The target is an MTH938/NDUFAF3 family protein from Fangia hongkongensis.

Target sequence: MNLELEQPDSNIYIKHFENGKIAFPQHESSKNVIFDREKIIVPDWSVSKITCLNEENIKALIHPKYEIVLLGTGNSLIIPPKEILHAFAKIGKSLDFMNSNAACRTFNLLAHDEREVIAAIIV

Starting nanobody, numbered sequentially along the chain: EVQLVESGGGLVQPGGSLRLSCAASGRTSSIHSMAWFRQAPGQEREFVAGITWLLGRTLYADSVRGRFTNSRDNSKNTLYLQMNSLRAEDTAVYYCAAGSEFGYFALLDRENYNYWGQGTLVTVSS

The predicted pose of the binder on its target:
């Protein structure tokens, strides 16, 4: 915790999420994406449907460094497969799923608070 | 349509306690989360405490952790906020909010809530 209360030093935050695009400070994309506070980790996440999530395509999300894992399920809330929820539970984590707009706003709030957050967003 | 009615606000001295209630009525089957937000004069509405109905998980803002307790009566669709060790900075209008998102950290964002009460005033002053 920085007692001087300076703005969090974050290379990645969402400037806006609209019109089928996600905008970062120096980058904009219409592709599904995984990112944390420092970098875009998977710039073209090959998951087209939440129901197709599996252990291979969530591999980046289960890394021990992340305290919080967000999933944006697209324009509406879609509940992930129970196998995926169980996979996170087995390693002591919760997958926080919500519609993609909500996930973007939540990511910014958590990143501003300097939390160790990763997000996977369906755009 | 869901309606939320807060009660329990009032004037209290520093160190005192209050208990807020929020009764939900109407089509409450669509509610998956409920939370308390507060707004002090000249400030933006800020998160206080929230709970997901499915998992019973409670999230607290750092400024109230250890002093406030959030709880829910499933049989009455009522959310409670027990506020202990109150301080002057707790003075605000407290709002109850309800939404359909499941995410634990989604509780933090006021834009995730579809329904809001009219608020109840809590004043902490000597």
């Amino acid at each position: 915790m920085n007692l001087e209360l300076e703005q969090p030093d974050s290379n990645i935050y969402i400037k806006h999420f609209e019109n089928g695009k996600i905008a970062f400070p120096q980058h904009e994309s219409s592709k599904n994406v995984i990112f944390d506070r420092e970098k875009i980790i998977v710039p073209d996440w090959s998951v087209s449907k939440i129901t197709c999530l599996n252990e291979e395509n969530i591999k980046a999300l289960i890394h021990p460094k992340y305290e919080i894992v967000l999933l944006g399920t697209g324009n509406s809330l879609i509940i992930p497969p129970k196998e995926i929820l169980h996979a996170f539970a087995k390693i002591g984590k919760s997958l926080d799923f919500m519609n993609s707009n909500a996930a973007c706003r939540t990511f910014n709030l958590l990143a501003h608070d300097e939390r160790e957050v990763i997000a996977a967003i369906i755009v | 349509e869901v309606q939320l009615v807060e009660s329990g606000g009032g004037l209290v001295q520093p160190g005192g306690s209050l208990r807020l209630s929020c009764a939900a009525s109407g089509r409450t089957s669509s509610i998956h989360s409920m939370a308390w937000f507060r707004q002090a004069p000249g400030q933006e509405r800020e998160f206080v405490a929230g709970i997901t109905w499915l998992l019973g998980r409670t999230l607290y803002a750092d400024s109230v952790r250890g002093r406030f307790t959030n709880s829910r009566d499933n049989s009455k669709n009522t959310l409670y906020l027990q506020m202990n060790s109150l301080r002057a900075e707790d003075t605000a209008v407290y709002y109850c909010a309800a939404g359909s998102e499941f995410g634990y950290f989604a509780l933090l964002d006021r834009e995730n809530y579809n329904y809001w009460g009219q608020g109840t005033l809590v004043t902490v002053s000597s």

Everything said here about structures and binding comes from computational prediction, not from measurement.

What does Y104->S do to the starting design? The nanobody's Y104 sits in CDR3 and makes a backbone hydrogen bond to the target's D96. Predicted affinity decreases, and the design has no reliable docked position. Serine could make the same backbone bond, so the tyrosine ring may have another job, perhaps shaping the loop. The starting design remains the baseline.

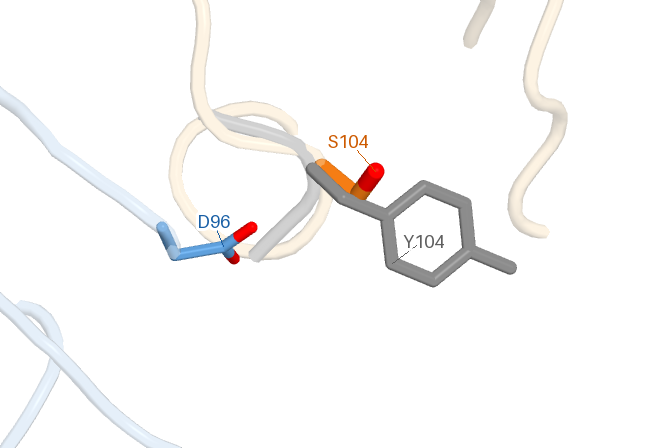
Y104->S near the target's D96, with the old side chain in gray, the new one in orange and target residues in blue. The close-ups each come from a single predicted structure, whose polar contacts are dashed; the text follows the consensus of the predictions, so the two can differ.

How does E101->S + F105->K fare? Also in CDR3, E101 hydrogen bonds to the target's N99, while F105 rests against the target's I68, D96 and L110 and makes a backbone hydrogen bond to D96. The pair is predicted to impair binding severely, leaving no convincing complex. Serine may be too short to reach N99, and lysine brings a charge to a partly hydrophobic patch, but either substitution could be responsible.

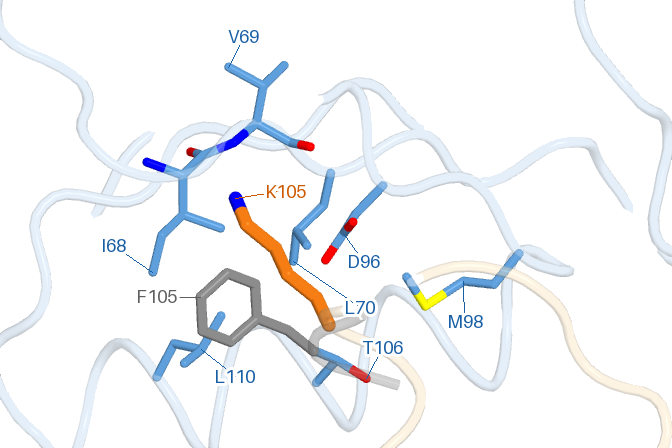
F105->K laid onto the earlier design's pose, with target residues including I68, D96 and L110.

What about F105->H + N112->Y? This changes the same phenylalanine, along with a CDR3 asparagine that hydrogen bonds to the target's R105. The result is a far poorer predicted binder, again without a trustworthy pose. Histidine is smaller and more polar than phenylalanine, and tyrosine is much bulkier than asparagine. This design alone cannot separate their effects.

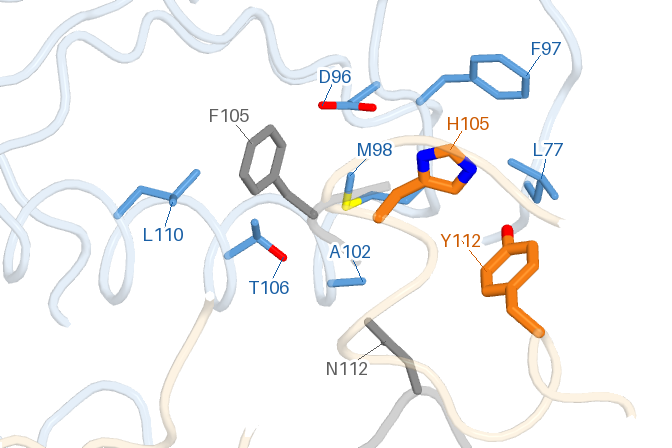
F105->H + N112->Y, with target residues including D96, M98, T106 and L110.

What happens with F102->V? The phenylalanine at CDR3 position 102 leans on L77, in a loop of the target. Predicted affinity increases, and this design becomes the baseline. Valine keeps the contact with L77 and also reaches the target's F97. A compact, branched side chain probably settles against these hydrophobic residues more easily than a large ring does.

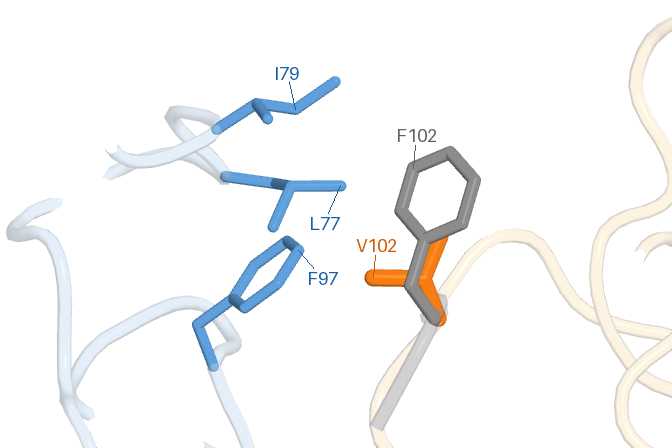
F102->V beside the target's L77, I79 and F97.

How does the interface respond to E111->G? The nanobody's E111, in CDR3, lies against the target's helical residue R105 and forms a salt bridge with it. The substitution is predicted to be harmless but brings no gain, so the baseline stays. Glycine makes no lasting contact with the target, and the nanobody's V102 loses touch with F97. The salt bridge seems to be worth little, as is often true of charge pairs exposed to water.

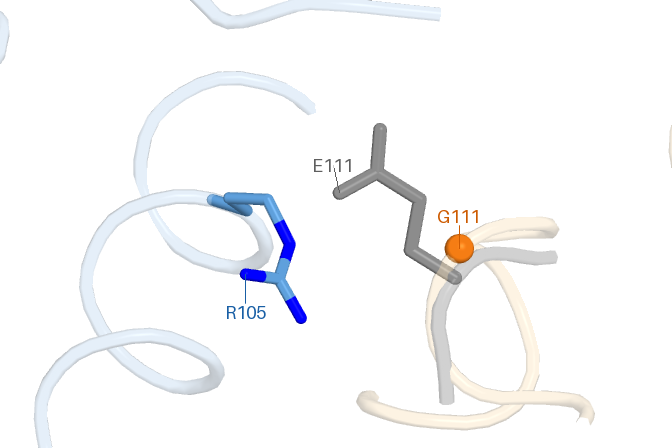
E111->G beside the target's R105.

What is the effect of E101->L? Here the glutamate that hydrogen bonds to the target's N99 is replaced on its own. Predicted affinity decreases sharply, and no dependable binding mode emerges. Leucine is similar in size, but its side chain cannot hydrogen bond. This suggests that the position needs a polar group able to reach N99, which would also fit the earlier design with serine here.

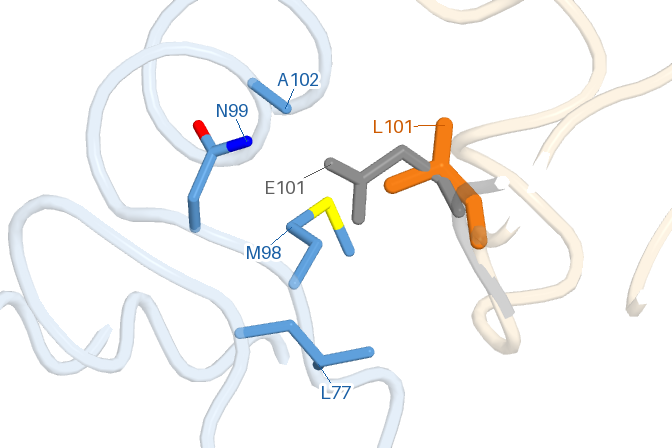
E101->L among the target's L77, M98, N99 and A102.

Where does D109->V lead? The aspartate, in CDR3, touches the target's R105 and L109 and forms a salt bridge with R105. Valine is predicted to improve binding and joins the baseline. It gives up the salt bridge but lies against R105, T106 and L109 on the target's helix. Meanwhile, the nanobody's E101 gains contact with the target's M98 and A102, plus a hydrogen bond to the backbone of N99. An uncharged side chain probably suits the leucine and the nonpolar stem of the arginine, and may let the loop sit closer.

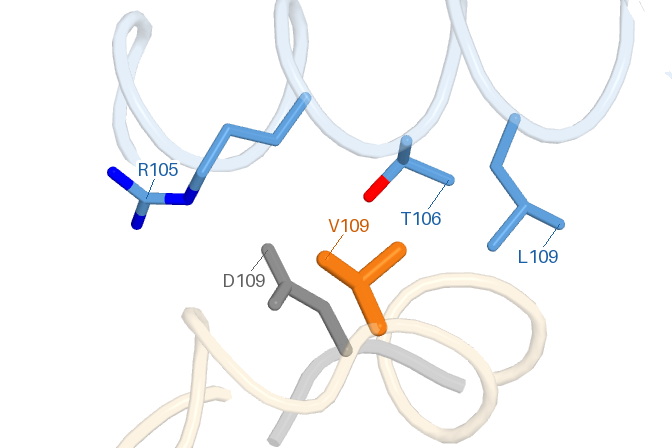
D109->V against the target's R105, T106 and L109.

What does N112->Y do by itself? In the current baseline, this asparagine touches the target's A102 and hydrogen bonds to its R105 and T106. The substitution is predicted to be very harmful, and the nanobody cannot be placed with confidence. A tyrosine ring probably has no room where the small amide meets the helix. It could therefore account for the earlier F105->H + N112->Y result, leaving the effect of histidine unknown.

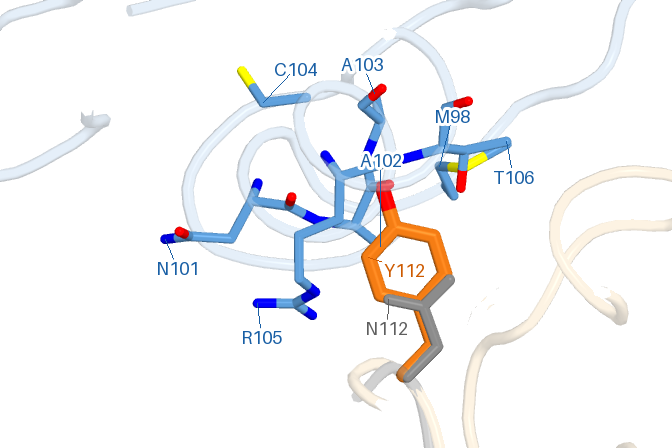
N112->Y laid onto the earlier design's pose, with target residues including A102, R105 and T106.

And what of L108->V? The nanobody's L108, in CDR3, makes a hydrophobic contact with the target's L109. This design is a much poorer predicted binder, with no well-defined pose. Valine is hydrophobic too, but it is shorter and branches closer to the backbone, so it may fall short of the target or disturb the local shape of the loop.

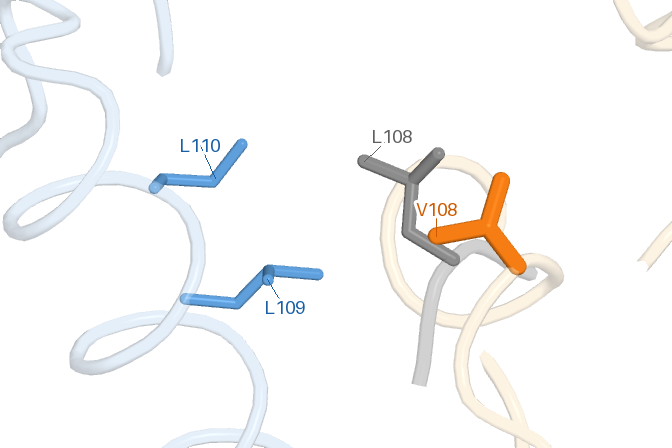
L108->V near the target's L109 and L110.

How does F105->Y + E111->G compare with the baseline? F105 still contacts the target's I68, D96 and L110, with its backbone bond to D96, while E111 now just rests against the target's R105. Together the substitutions are predicted to be helpful, and both are carried forward. Tyrosine preserves the phenylalanine's contacts, and G111 makes a backbone hydrogen bond to R105. The added hydroxyl may suit the polar edge of the patch, or glycine may let the backbone approach the arginine. E111->G alone was neutral, but on an earlier baseline, so the credit cannot be assigned.

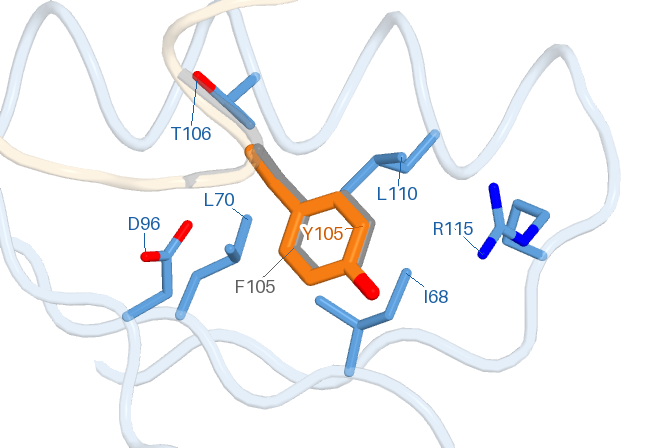
F105->Y with target residues including I68, D96, L110 and R115.

What comes of Y104->R + Y105->F? Both nanobody tyrosines make backbone hydrogen bonds to the target's D96, and Y105 also lies against I68, D96 and L110. The pair is predicted to impair binding, so the tyrosines stay. Arginine and phenylalanine keep all of these contacts, which therefore do not explain the drop. It could come from losing the ring at 104, the hydroxyl at 105, or both.

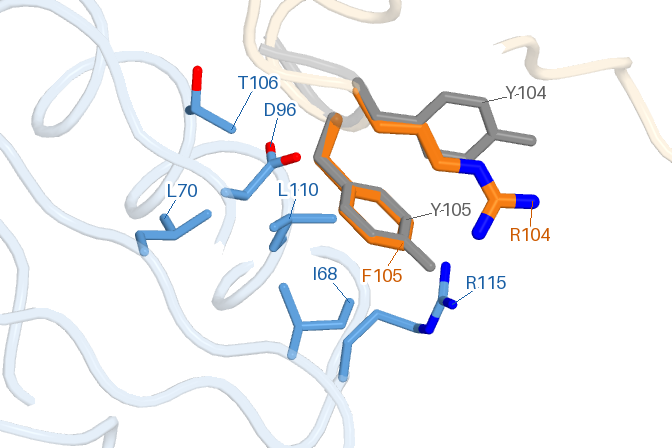
Y104->R + Y105->F with target residues including I68, D96, L110 and R115.

What happens with L54->F + G103->L? L54, in CDR2, contacts the target's F97, and G103, in CDR3, only grazes the target's D96, F97 and M98. Predicted affinity decreases steeply, and no credible complex forms in the model. Both substitutions add bulk beside the same target strand. Glycine may be needed for the loop to pass close to it, though the larger ring at 54 could also be at fault.

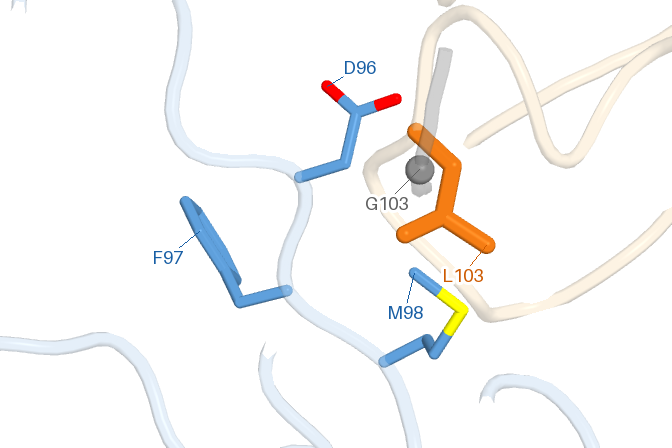
G103->L next to the target's D96, F97 and M98.

How does L108->V behave now that the baseline carries Y105 and G111? The nanobody's leucine still touches the target's L109. Once again the substitution is predicted to be very harmful, and the pose is uncertain. The same result on two baselines strengthens the inference that leucine's length or shape matters here.

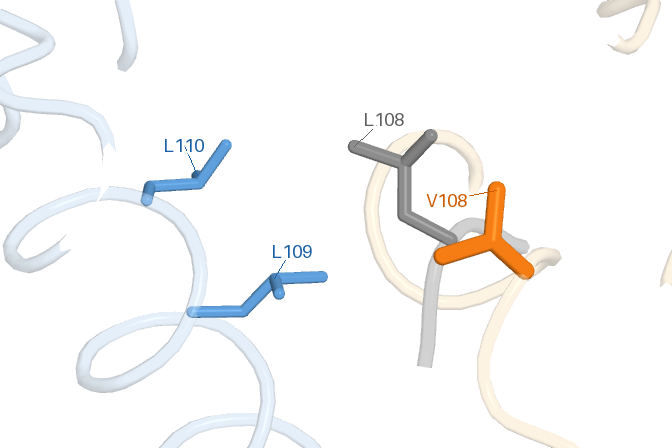
L108->V with the target's L109 and L110.

What does V109->A change? The nanobody's valine lies across the target's R105, T106 and L109. Predicted affinity is about the same, and valine stays in the baseline. Alanine touches only R105, while the neighboring nanobody residue L108 shifts from the target's L109 to L110. Since the smaller side chain does about as well, the earlier gain at this position may owe more to removing aspartate than to valine's extra contacts.

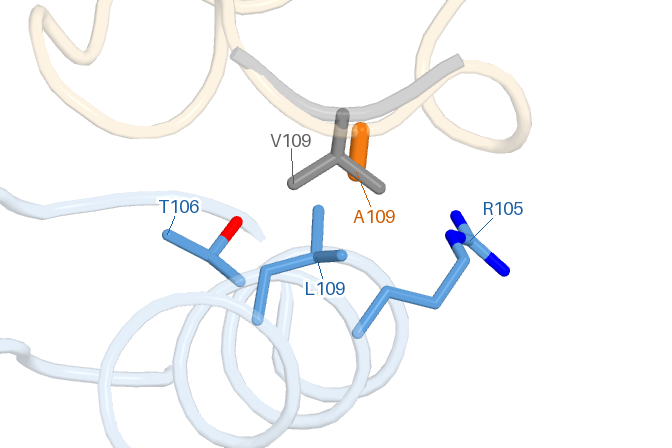
V109->A beside the target's R105, T106 and L109.

What is the outcome of A106->V? This CDR3 alanine sits against the target's M98. The design is a far poorer predicted binder and is not kept. Valine still touches M98, so the contacts offer no clear explanation. One possibility is that the space fits only a methyl group, and a branched side chain strains the surrounding interface.

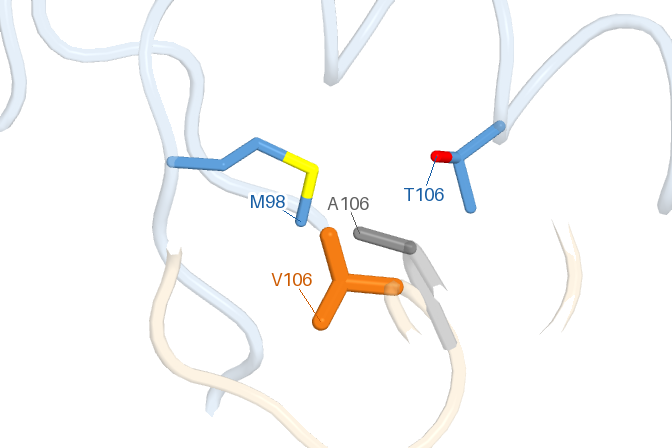
A106->V near the target's M98 and T106.

How does Y104->H fare? The nanobody's tyrosine meets the target through its backbone hydrogen bond to D96. Histidine is predicted to impair binding, so the baseline is unchanged. The backbone bond survives, leaving the cause unclear. Designs with serine, arginine (alongside another substitution) and histidine here all have lower predicted affinity, which hints that tyrosine's large ring helps support the loop.

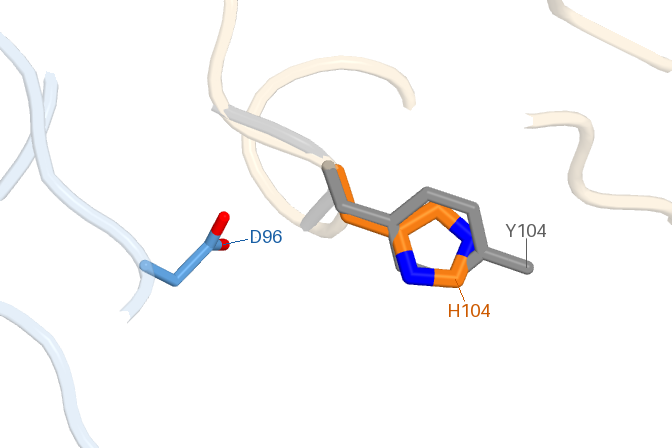
Y104->H beside the target's D96.

The best design overall carries F102->V + F105->Y + D109->V + E111->G. It is a far better predicted binder than the starting nanobody, although its modelled interface is only moderately confident.

Its sequence is: EVQLVESGGGLVQPGGSLRLSCAASGRTSSIHSMAWFRQAPGQEREFVAGITWLLGRTLYADSVRGRFTNSRDNSKNTLYLQMNSLRAEDTAVYYCAAGSEVGYYALLVRGNYNYWGQGTLVTVSS

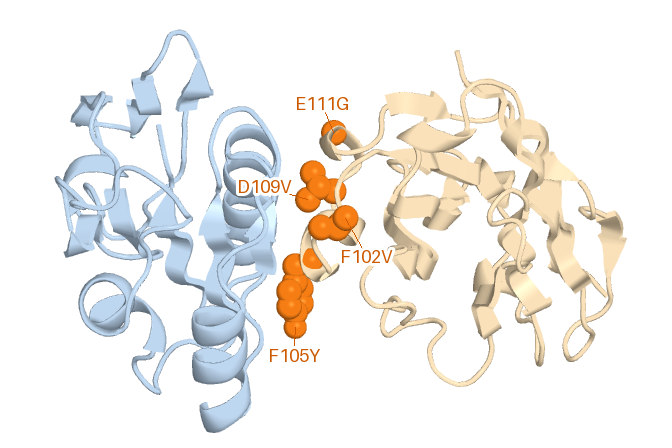
The whole final complex, with the target in pale blue, the nanobody in pale orange and the side chains that differ from the start as orange spheres.

So what does this target want from a binder? The predictions favor a CDR3 that follows the target's strand at D96 to M98 and covers its helix from A102 to L110, with help from CDR2's L54 against F97. On the strand side, they favor tyrosines at nanobody positions 104 and 105, both bonded through the backbone to D96, with the ring at 105 against the target's I68 and L110. Position 102 does better with a compact valine against L77 and F97, position 106 with alanine against M98, and position 101 with a glutamate that reaches N99.

On the helix side, the predictions favor leucine at nanobody position 108, a small nonpolar residue at 109 and a hydrogen-bonding asparagine at 112. Glycine serves at 111, and salt bridges to the target's R105 appear dispensable. They argue against extra bulk at 106 or 112, a shorter side chain at 108, leucine at 101 and replacing the tyrosine at 104. Enlarging 54 and 103, or putting lysine at 105, also looks risky, though those substitutions were only tried in pairs.